# A nanobody against an Hpt domain

The surface this binder covers is built from helices of an Hpt domain-containing protein from Hydrogenophaga. Leucine, isoleucine and valine side chains form a hydrophobic patch there, with polar and charged residues alongside.

Target sequence: MFDPSKLELLIGPAPDAQRHVLEKLVEELRAALPAMQQACQENQWQVVQNYAHKYRGTSAVVGASSCAEVLGLLEHAIIVSETQPVPQLLASLNEAIANFEHAVIVHLQTLGALNERPDNH

Starting nanobody (VHH) sequence: QVQLVESGGGLVQAGGSLRLSCAASRSISGFLLMGWYRQAPGKQRELVADIWSDIGDIYADSVKGRFTIARDNAKNTAYLQMNSLKPEDTAVYYCNAAGGNPGSGPLWGQGTQVTVSS

Predicted structure:
């Protein structure tokens, strides 16, 4: 799931800054997933691990906790050489990214509403 | 403990350039982000630019195209190149770093004054 308080603690409340970080992370995760899926099909486990490691930290500090959790499970599975669950973990990652993207849209709409001044209309 | 020290501020005429530096007392390769914020008297601190190790550079709309952030892990330093400076860029500029170690919060420098005269 997504915890917006983590990102706010890290970069403050400004909607434009939060939007830029969150939209960029969604974009990066969506691009990384098919690369990881292709690497998995080709048994290139180090490539899958490198992607999982790269995005796990950023996902965790931004508050994309479900993405960070699945990326952590992917990294661990490869580190312990138990790669049989990787295809299913990549399917779980796909779902986690979709849920994160939806939560980001809702969060950014909430930030837009908070910036609206009632007496300006 | 990691300390951040900003430098490179000063007085400059409108249209001029400055480069801010943020030196860290130890390795910065473990931080997920470094960035610059600014605060004018009586105003809230606002984001200027962040550089994230994984998702690239992020800029406030007011500085896009004029400012460029970079980091040099070998020198433990982040830079903010500020071109086409305007009087409204006058502020104290603060460096920060975050997202490295478990349990570590954001680290902040002491700030460097930038004054842009018309």
């Amino acid at each position: 799931m997504f915890d917006p308080s983590k990102l706010e603690l890290l970069i403050g409340p400004a909607p434009d800054a939060q939007r830029h970080v969150l939209e960029k992370l969604v974009e990066e995760l969506r691009a990384a997933l098919p690369a990881m899926q292709q690497a998995c099909q080709e048994n290139q486990w180090q490539v899958v691990q490198n992607y999982a490691h790269k995005y796990r930290g950023t996902s965790a500090v931004v508050g994309a906790s479900s993405c960070a959790e699945v990326l952590g499970l992917l990294e661990h599975a490869i580190i312990v050489s138990e790669t049989q669950p990787v295809p299913q973990l990549l399917a779980s990652l796909n779902e986690a990214i979709a849920n994160f993207e939806h939560a980001v849209i809702v969060h950014l709409q909430t930030l837009g509403a908070l910036n609206e001044r009632p007496d300006n209309h | 403990q990691v300390q951040l020290v900003e430098s490179g501020g000063g007085l400059v005429q409108a249209g001029g350039s400055l480069r801010l530096s943020c030196a860290a007392s130890r390795s910065i390769s473990g931080f997920l982000l470094m960035g610059w914020y600014r605060q004018a008297p009586g105003k809230q601190r606002e984001l200027v630019a962040d550089i994230w190790s994984d998702i690239g550079d992020i800029y406030a709309d007011s500085v896009k195209g004029r400012f460029t952030i970079a980091r040099d892990n070998a020198k433990n330093t982040a830079y903010l190149q500020m071109n086409s400076l305007k009087p409204e860029d006058t502020a104290v500029y603060y460096c920060n770093a975050a997202g490295g170690n478990p349990g570590s919060g954001p680290l902040w420098g002491q700030g460097t004054q930038v004054t842009v005269s018309s």

All structures here are computed, and each effect rests on a prediction for the interface, with nothing measured. Numbering is sequential along each chain rather than by an antibody scheme.

At the start, the binder's CDR2 sets Trp52 against target Leu10, Val21, Thr58, Val61 and Val62, with binder residues Asp54, Ile55 and Ile58 making contacts nearby. CDR1, CDR3 and the framework also touch the target. Each design is compared with the current lead, the best sequence so far, which is initially the starting nanobody.

## CDR2 and its surroundings

Carrying glycine in place of Ile55 and leucine in place of Ile58, the nanobody forms a complex predicted to be less stable. In the lead, both isoleucines touch target Val21, with the first also reaching target Lys24 and the second target His20. Glycine removes a hydrophobic side chain and loosens the backbone, a plausible cost, but the variant has no reliable pose and either swap could be responsible.

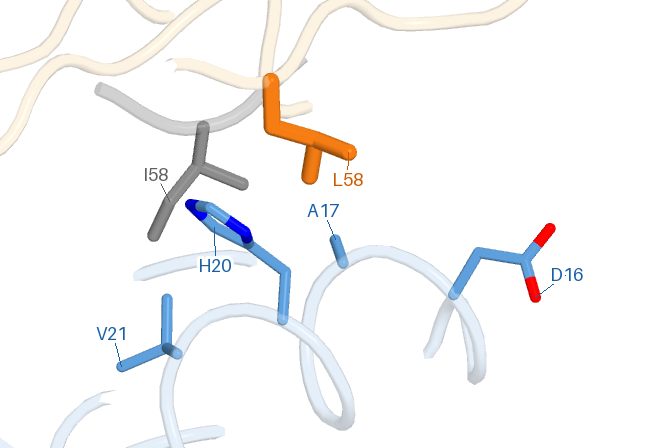
Leucine (orange) in place of Ile58 (gray), with target Asp16, Ala17, His20 and Val21 (blue). Only one of the repeated predictions is pictured each time, with dashes for its possible hydrogen bonds; only those that persist from model to model count as bonds in the text.

With glutamine in place of Ile55 and serine in place of Tyr59, the binder is expected to bind less strongly. Its placement is uncertain, but glutamine would bring a polar amide to target Val21. Binder Tyr59 only grazes target His20, though its ring may support the nanobody itself.

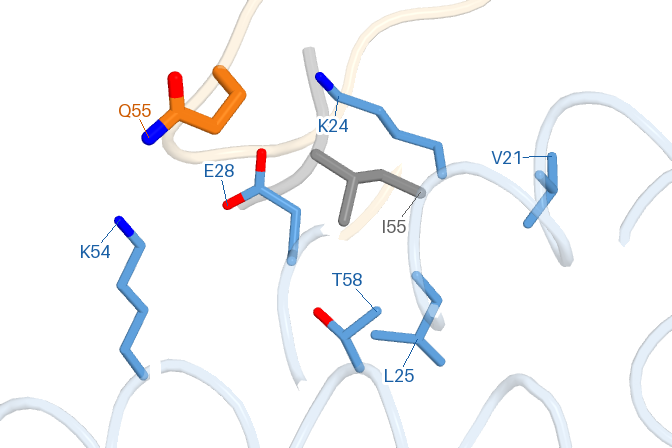
Glutamine in place of Ile55, overlaid on the earlier pose, with target Val21, Lys24 and Leu25.

For serine in place of Leu32 and proline in place of Ile55, predicted affinity is lower. The lead's Leu32, in CDR1, rests on target Gly57 and Val61. Serine offers little nonpolar surface and proline may distort CDR2, although no dependable pose emerges to test either idea.

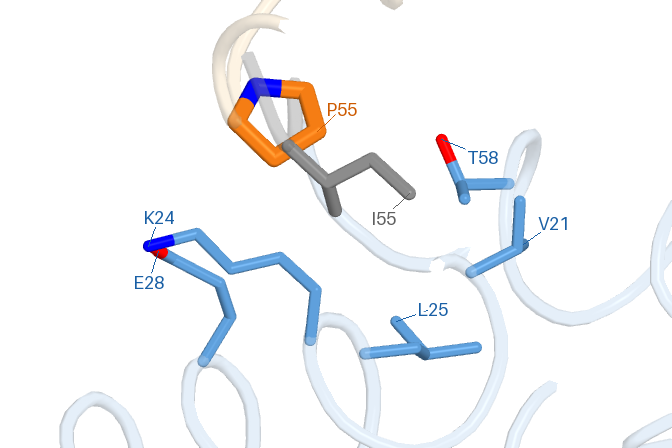
Proline in place of Ile55, overlaid on the earlier pose, with target Val21, Lys24 and Leu25.

Leucine in place of Tyr59 and histidine in place of Ala98 give a modelled complex that appears less stable. The small Ala98 of CDR3 lies against target Leu10, where an imidazole ring may fit poorly. The variant's contacts are unresolved, and losing the tyrosine could also matter.

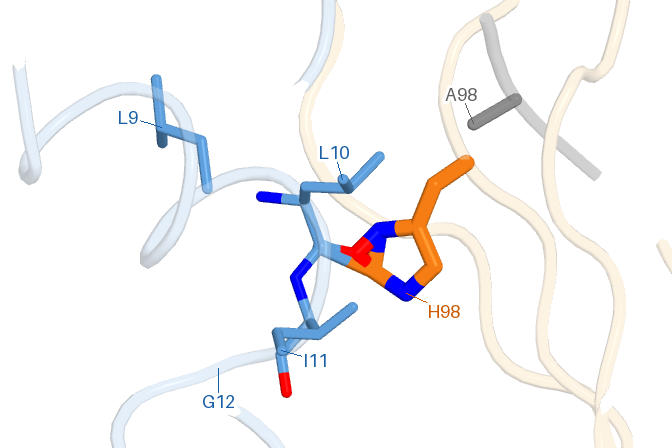
Histidine in place of Ala98, with target Leu9, Leu10 and Ile11.

Bearing arginine in place of Asp50 and serine in place of Asp54, the binder is predicted to bind more weakly. In the lead, Asp50 just brushes target Ile11, while Asp54 touches target Lys54 and hydrogen-bonds to target Thr58. The swaps remove two negative charges from CDR2 and add a bulky positive one, but without a trustworthy pose the cause stays open.

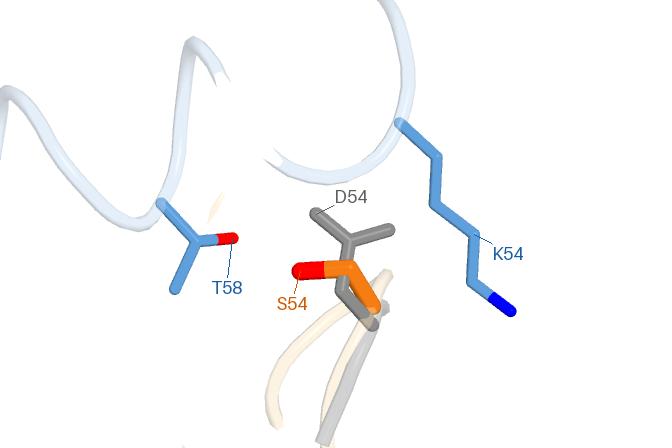
Serine in place of Asp54, overlaid on the earlier pose, with target Lys54 and Thr58.

Threonine in place of Ile55, on its own, lowers computed affinity. This design also lacks a settled pose, but it isolates one position. Threonine branches like isoleucine yet is shorter and carries a hydroxyl, which suggests that target Val21 and the aliphatic stem of target Lys24 prefer a larger, nonpolar partner.

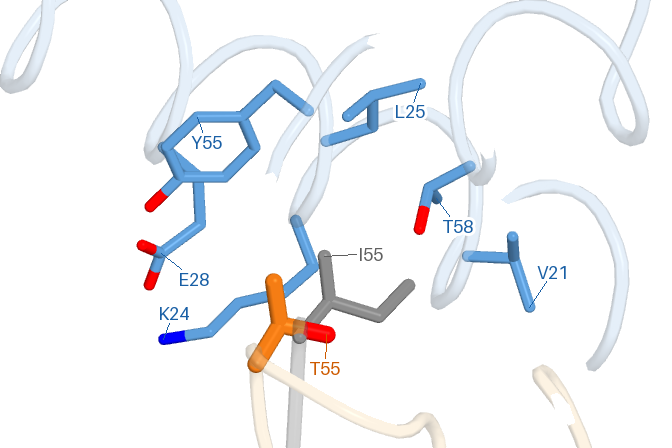
Threonine in place of Ile55, overlaid on the earlier pose, with target Val21, Lys24 and Leu25.

## The helix around target Thr58

With tyrosine in place of Leu32 and valine in place of Asp54, the predicted complex is about as stable as the current lead, still the starting nanobody. Tyrosine covers target Gly57 and Val61, as leucine does. Valine gives up the hydrogen bond to target Thr58 but adds contact with target Tyr55. Gains and losses may cancel, and neither swap is kept.

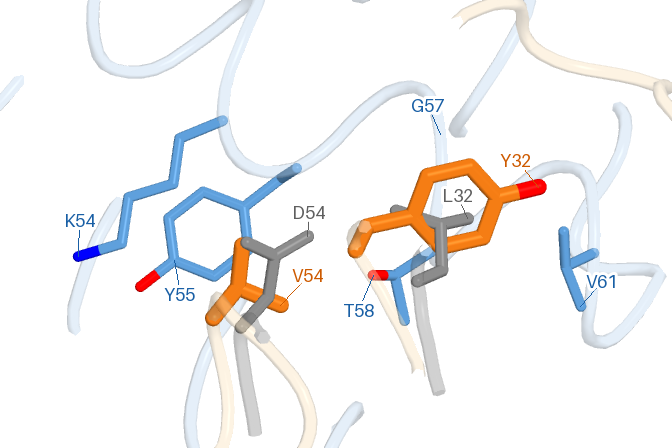
Valine in place of Asp54 and tyrosine in place of Leu32, with target Tyr55, Gly57, Thr58 and Val61.

Given valine in place of Leu32 and serine in place of Asp54, the binder is predicted to bind far more strongly. Valine retains the contacts with target Gly57 and Val61. Serine lies against target Lys54 and Tyr55 and preserves the hydrogen bond to target Thr58, while binder Trp52 now reaches target Leu7.

Two smaller side chains may let the loops seat more closely. The credit belongs to the pair, since the same serine was part of a losing design alongside binder Arg50. This design becomes the current lead.

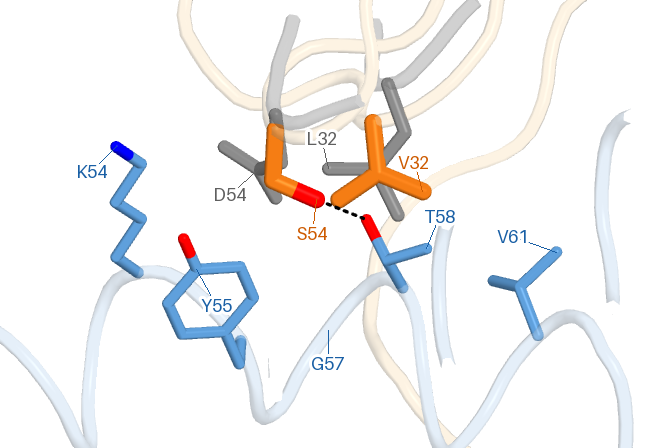
Serine in place of Asp54 and valine in place of Leu32, with target Lys54, Tyr55, Thr58 and Val61.

For isoleucine in place of Val32 and glutamate in place of Ser54, modelled affinity falls. Isoleucine keeps valine's partners, and binder Ile55 gains target Thr58. Glutamate, however, touches only target Lys54, losing target Tyr55 and the hydrogen bond. It may be too long for this site, despite the opposite charge nearby.

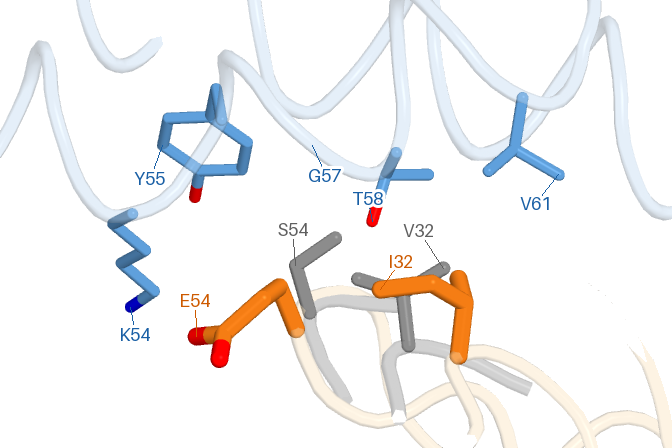
Glutamate in place of Ser54 and isoleucine in place of Val32, with target Lys54, Tyr55, Thr58 and Val61.

## The patch around target Leu10

Carrying arginine in place of Leu33 and aspartate in place of Trp52, the nanobody gives a far less stable predicted complex. The lead's Leu33 meets target Leu10, and its Trp52 spans target Leu7, Val21, Thr58, Val61 and Val62. The variant cannot be placed with confidence, probably because two charged groups are poor substitutes on such a greasy surface.

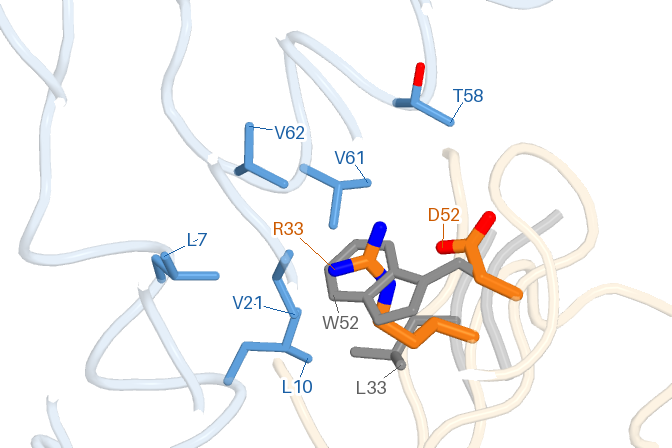
Aspartate in place of Trp52 and arginine in place of Leu33, with target Leu7, Leu10, Val21 and Val61.

With tyrosine in place of Leu33, the binder is expected to bind more strongly. This CDR1 position keeps target Leu10 and adds target Ile11, suggesting that the broad ring covers the patch more fully. In CDR3, Ala98 gains target Val61 and Asn101 hydrogen-bonds to target Arg56, although Pro106 leaves target Leu10. A close approach of like charges, binder Asp61 and target Asp16, also disappears. The swap is carried forward.

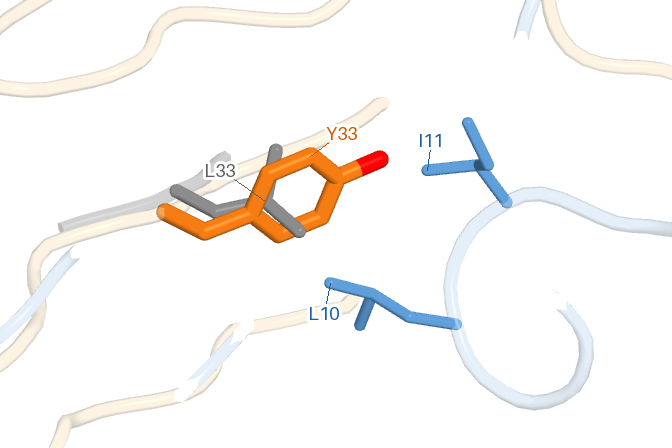
Tyrosine in place of Leu33, with target Leu10 and Ile11.

Leucine in place of Ile55 and arginine in place of Asn96 raise predicted affinity. Leucine stays on target Lys24 and Leu25 and trades target Val21 for Thr58. In CDR3, where asparagine hardly reaches target Leu10, arginine lies against it and hydrogen-bonds to the backbone of target Leu9 and Leu10. Its long stem and donor-rich tip suit that double role. Binder Val32 also gains target Thr58, and binder Pro106 returns to target Leu10. Either swap may drive the gain, and both enter the current lead.

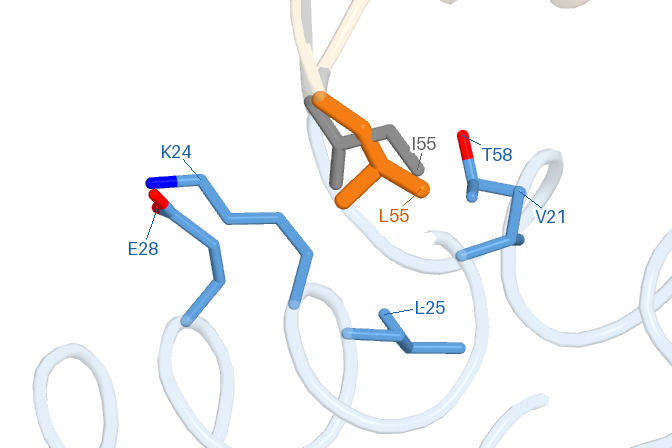
Leucine in place of Ile55, with target Val21, Lys24, Leu25 and Thr58.

## The flanks of binder Trp52

With asparagine in place of Ile58 and glycine in place of Asn101, the modelled complex appears about as stable as the current lead. Contact with target His20 fades, the hydrogen bond to target Arg56 goes, and binder Pro106 leaves target Leu10, while binder Leu55 gains target Glu28. The lost contacts seem to contribute little, though the swaps are not adopted.

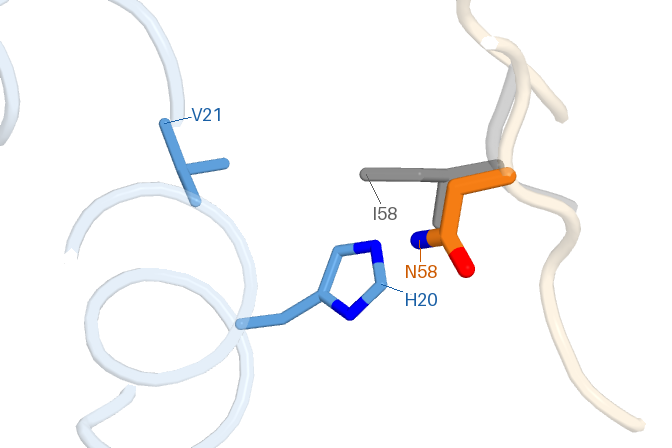
Asparagine in place of Ile58, with target His20 and Val21.

Bearing aspartate in place of Ser54 and tyrosine in place of Ile58, the binder has roughly unchanged predicted strength. Aspartate keeps only target Lys54, losing target Tyr55 and the bond to target Thr58. Tyrosine extends from target His20 to Asp16 and Ala17, and binder Asp57 gains a backbone hydrogen bond with that histidine. One swap may offset the other, and the lead stands.

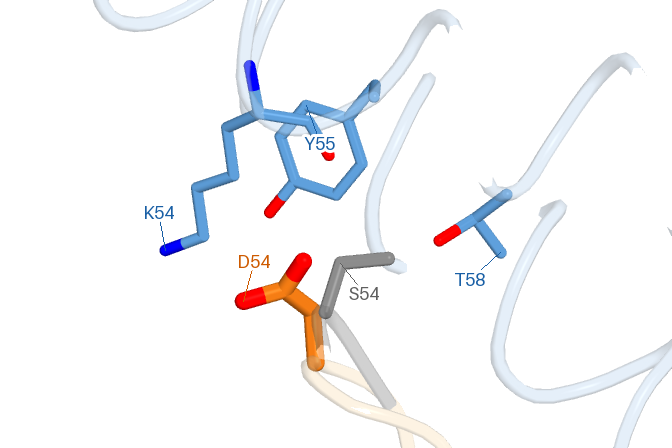
Aspartate in place of Ser54, with target Lys54, Tyr55 and Thr58.

For serine in place of Leu55 and valine in place of Ile58, computed affinity is far lower. Serine keeps target Lys24 but loses target Leu25 and Thr58, and valine scarcely reaches target His20. Since binder position 58 has tolerated other changes, the missing leucine is the likelier cause.

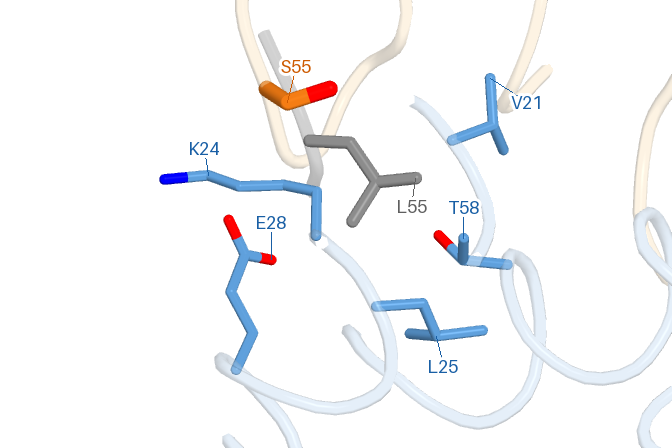
Serine in place of Leu55, with target Lys24, Leu25 and Thr58.

Isoleucine in place of Asp50 makes the predicted complex far less stable. The new side chain presses on target Ile11, which aspartate only skims. Binder Tyr37 gains the same partner, while binder Pro106 loses target Leu10. These contacts do not explain so large a drop; the aspartate may help organize the nanobody's own binding face.

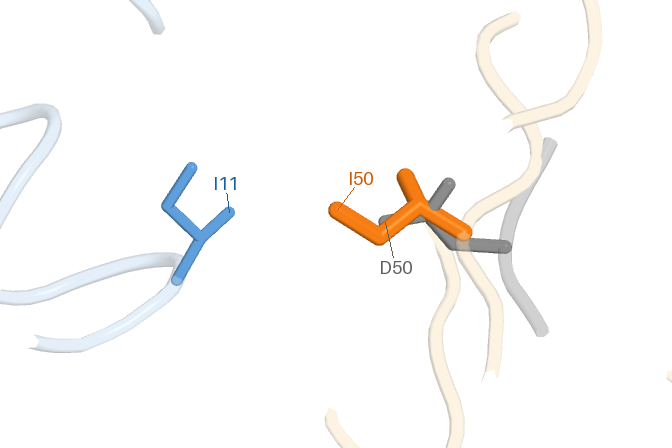
Isoleucine in place of Asp50, with target Ile11.

## The whole interface

The best design overall carries Val32, Tyr33, Ser54, Leu55 and Arg96. Its interface is modelled with confidence, and it is predicted to bind far better than the starting nanobody.

Final sequence: QVQLVESGGGLVQAGGSLRLSCAASRSISGFVYMGWYRQAPGKQRELVADIWSSLGDIYADSVKGRFTIARDNAKNTAYLQMNSLKPEDTAVYYCRAAGGNPGSGPLWGQGTQVTVSS

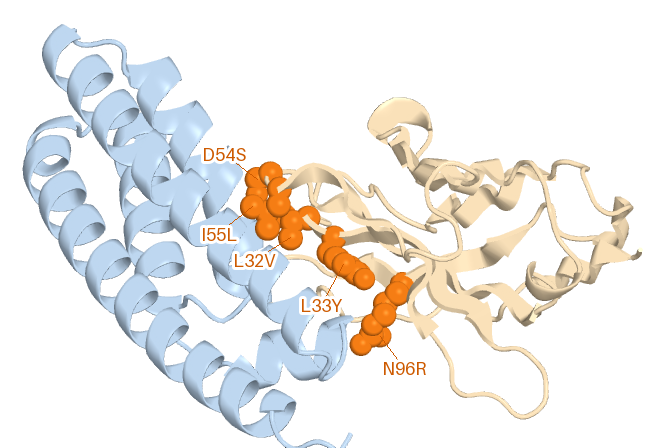
The final complex, with the target pale blue, the binder pale orange and side chains that differ from the start as orange spheres.

The predictions favor a binder with a hydrophobic center: Trp52 across the target's leucines and valines, a sizeable aliphatic residue at position 55 against target Lys24 and Leu25, and Tyr33 over target Leu10 and Ile11. Around it, they favor compact Val32 paired with a small hydrogen-bonding Ser54 near target Thr58, and Arg96, tested only with Leu55, reaching the target backbone. Binder positions 58 and 101 appear more forgiving.

On the binder, the predictions argue against small or polar residues at 55, against charges at 33 and 52 together, and against the larger pairing of Ile32 with Glu54. They also favor keeping Asp50, however little of the target it touches.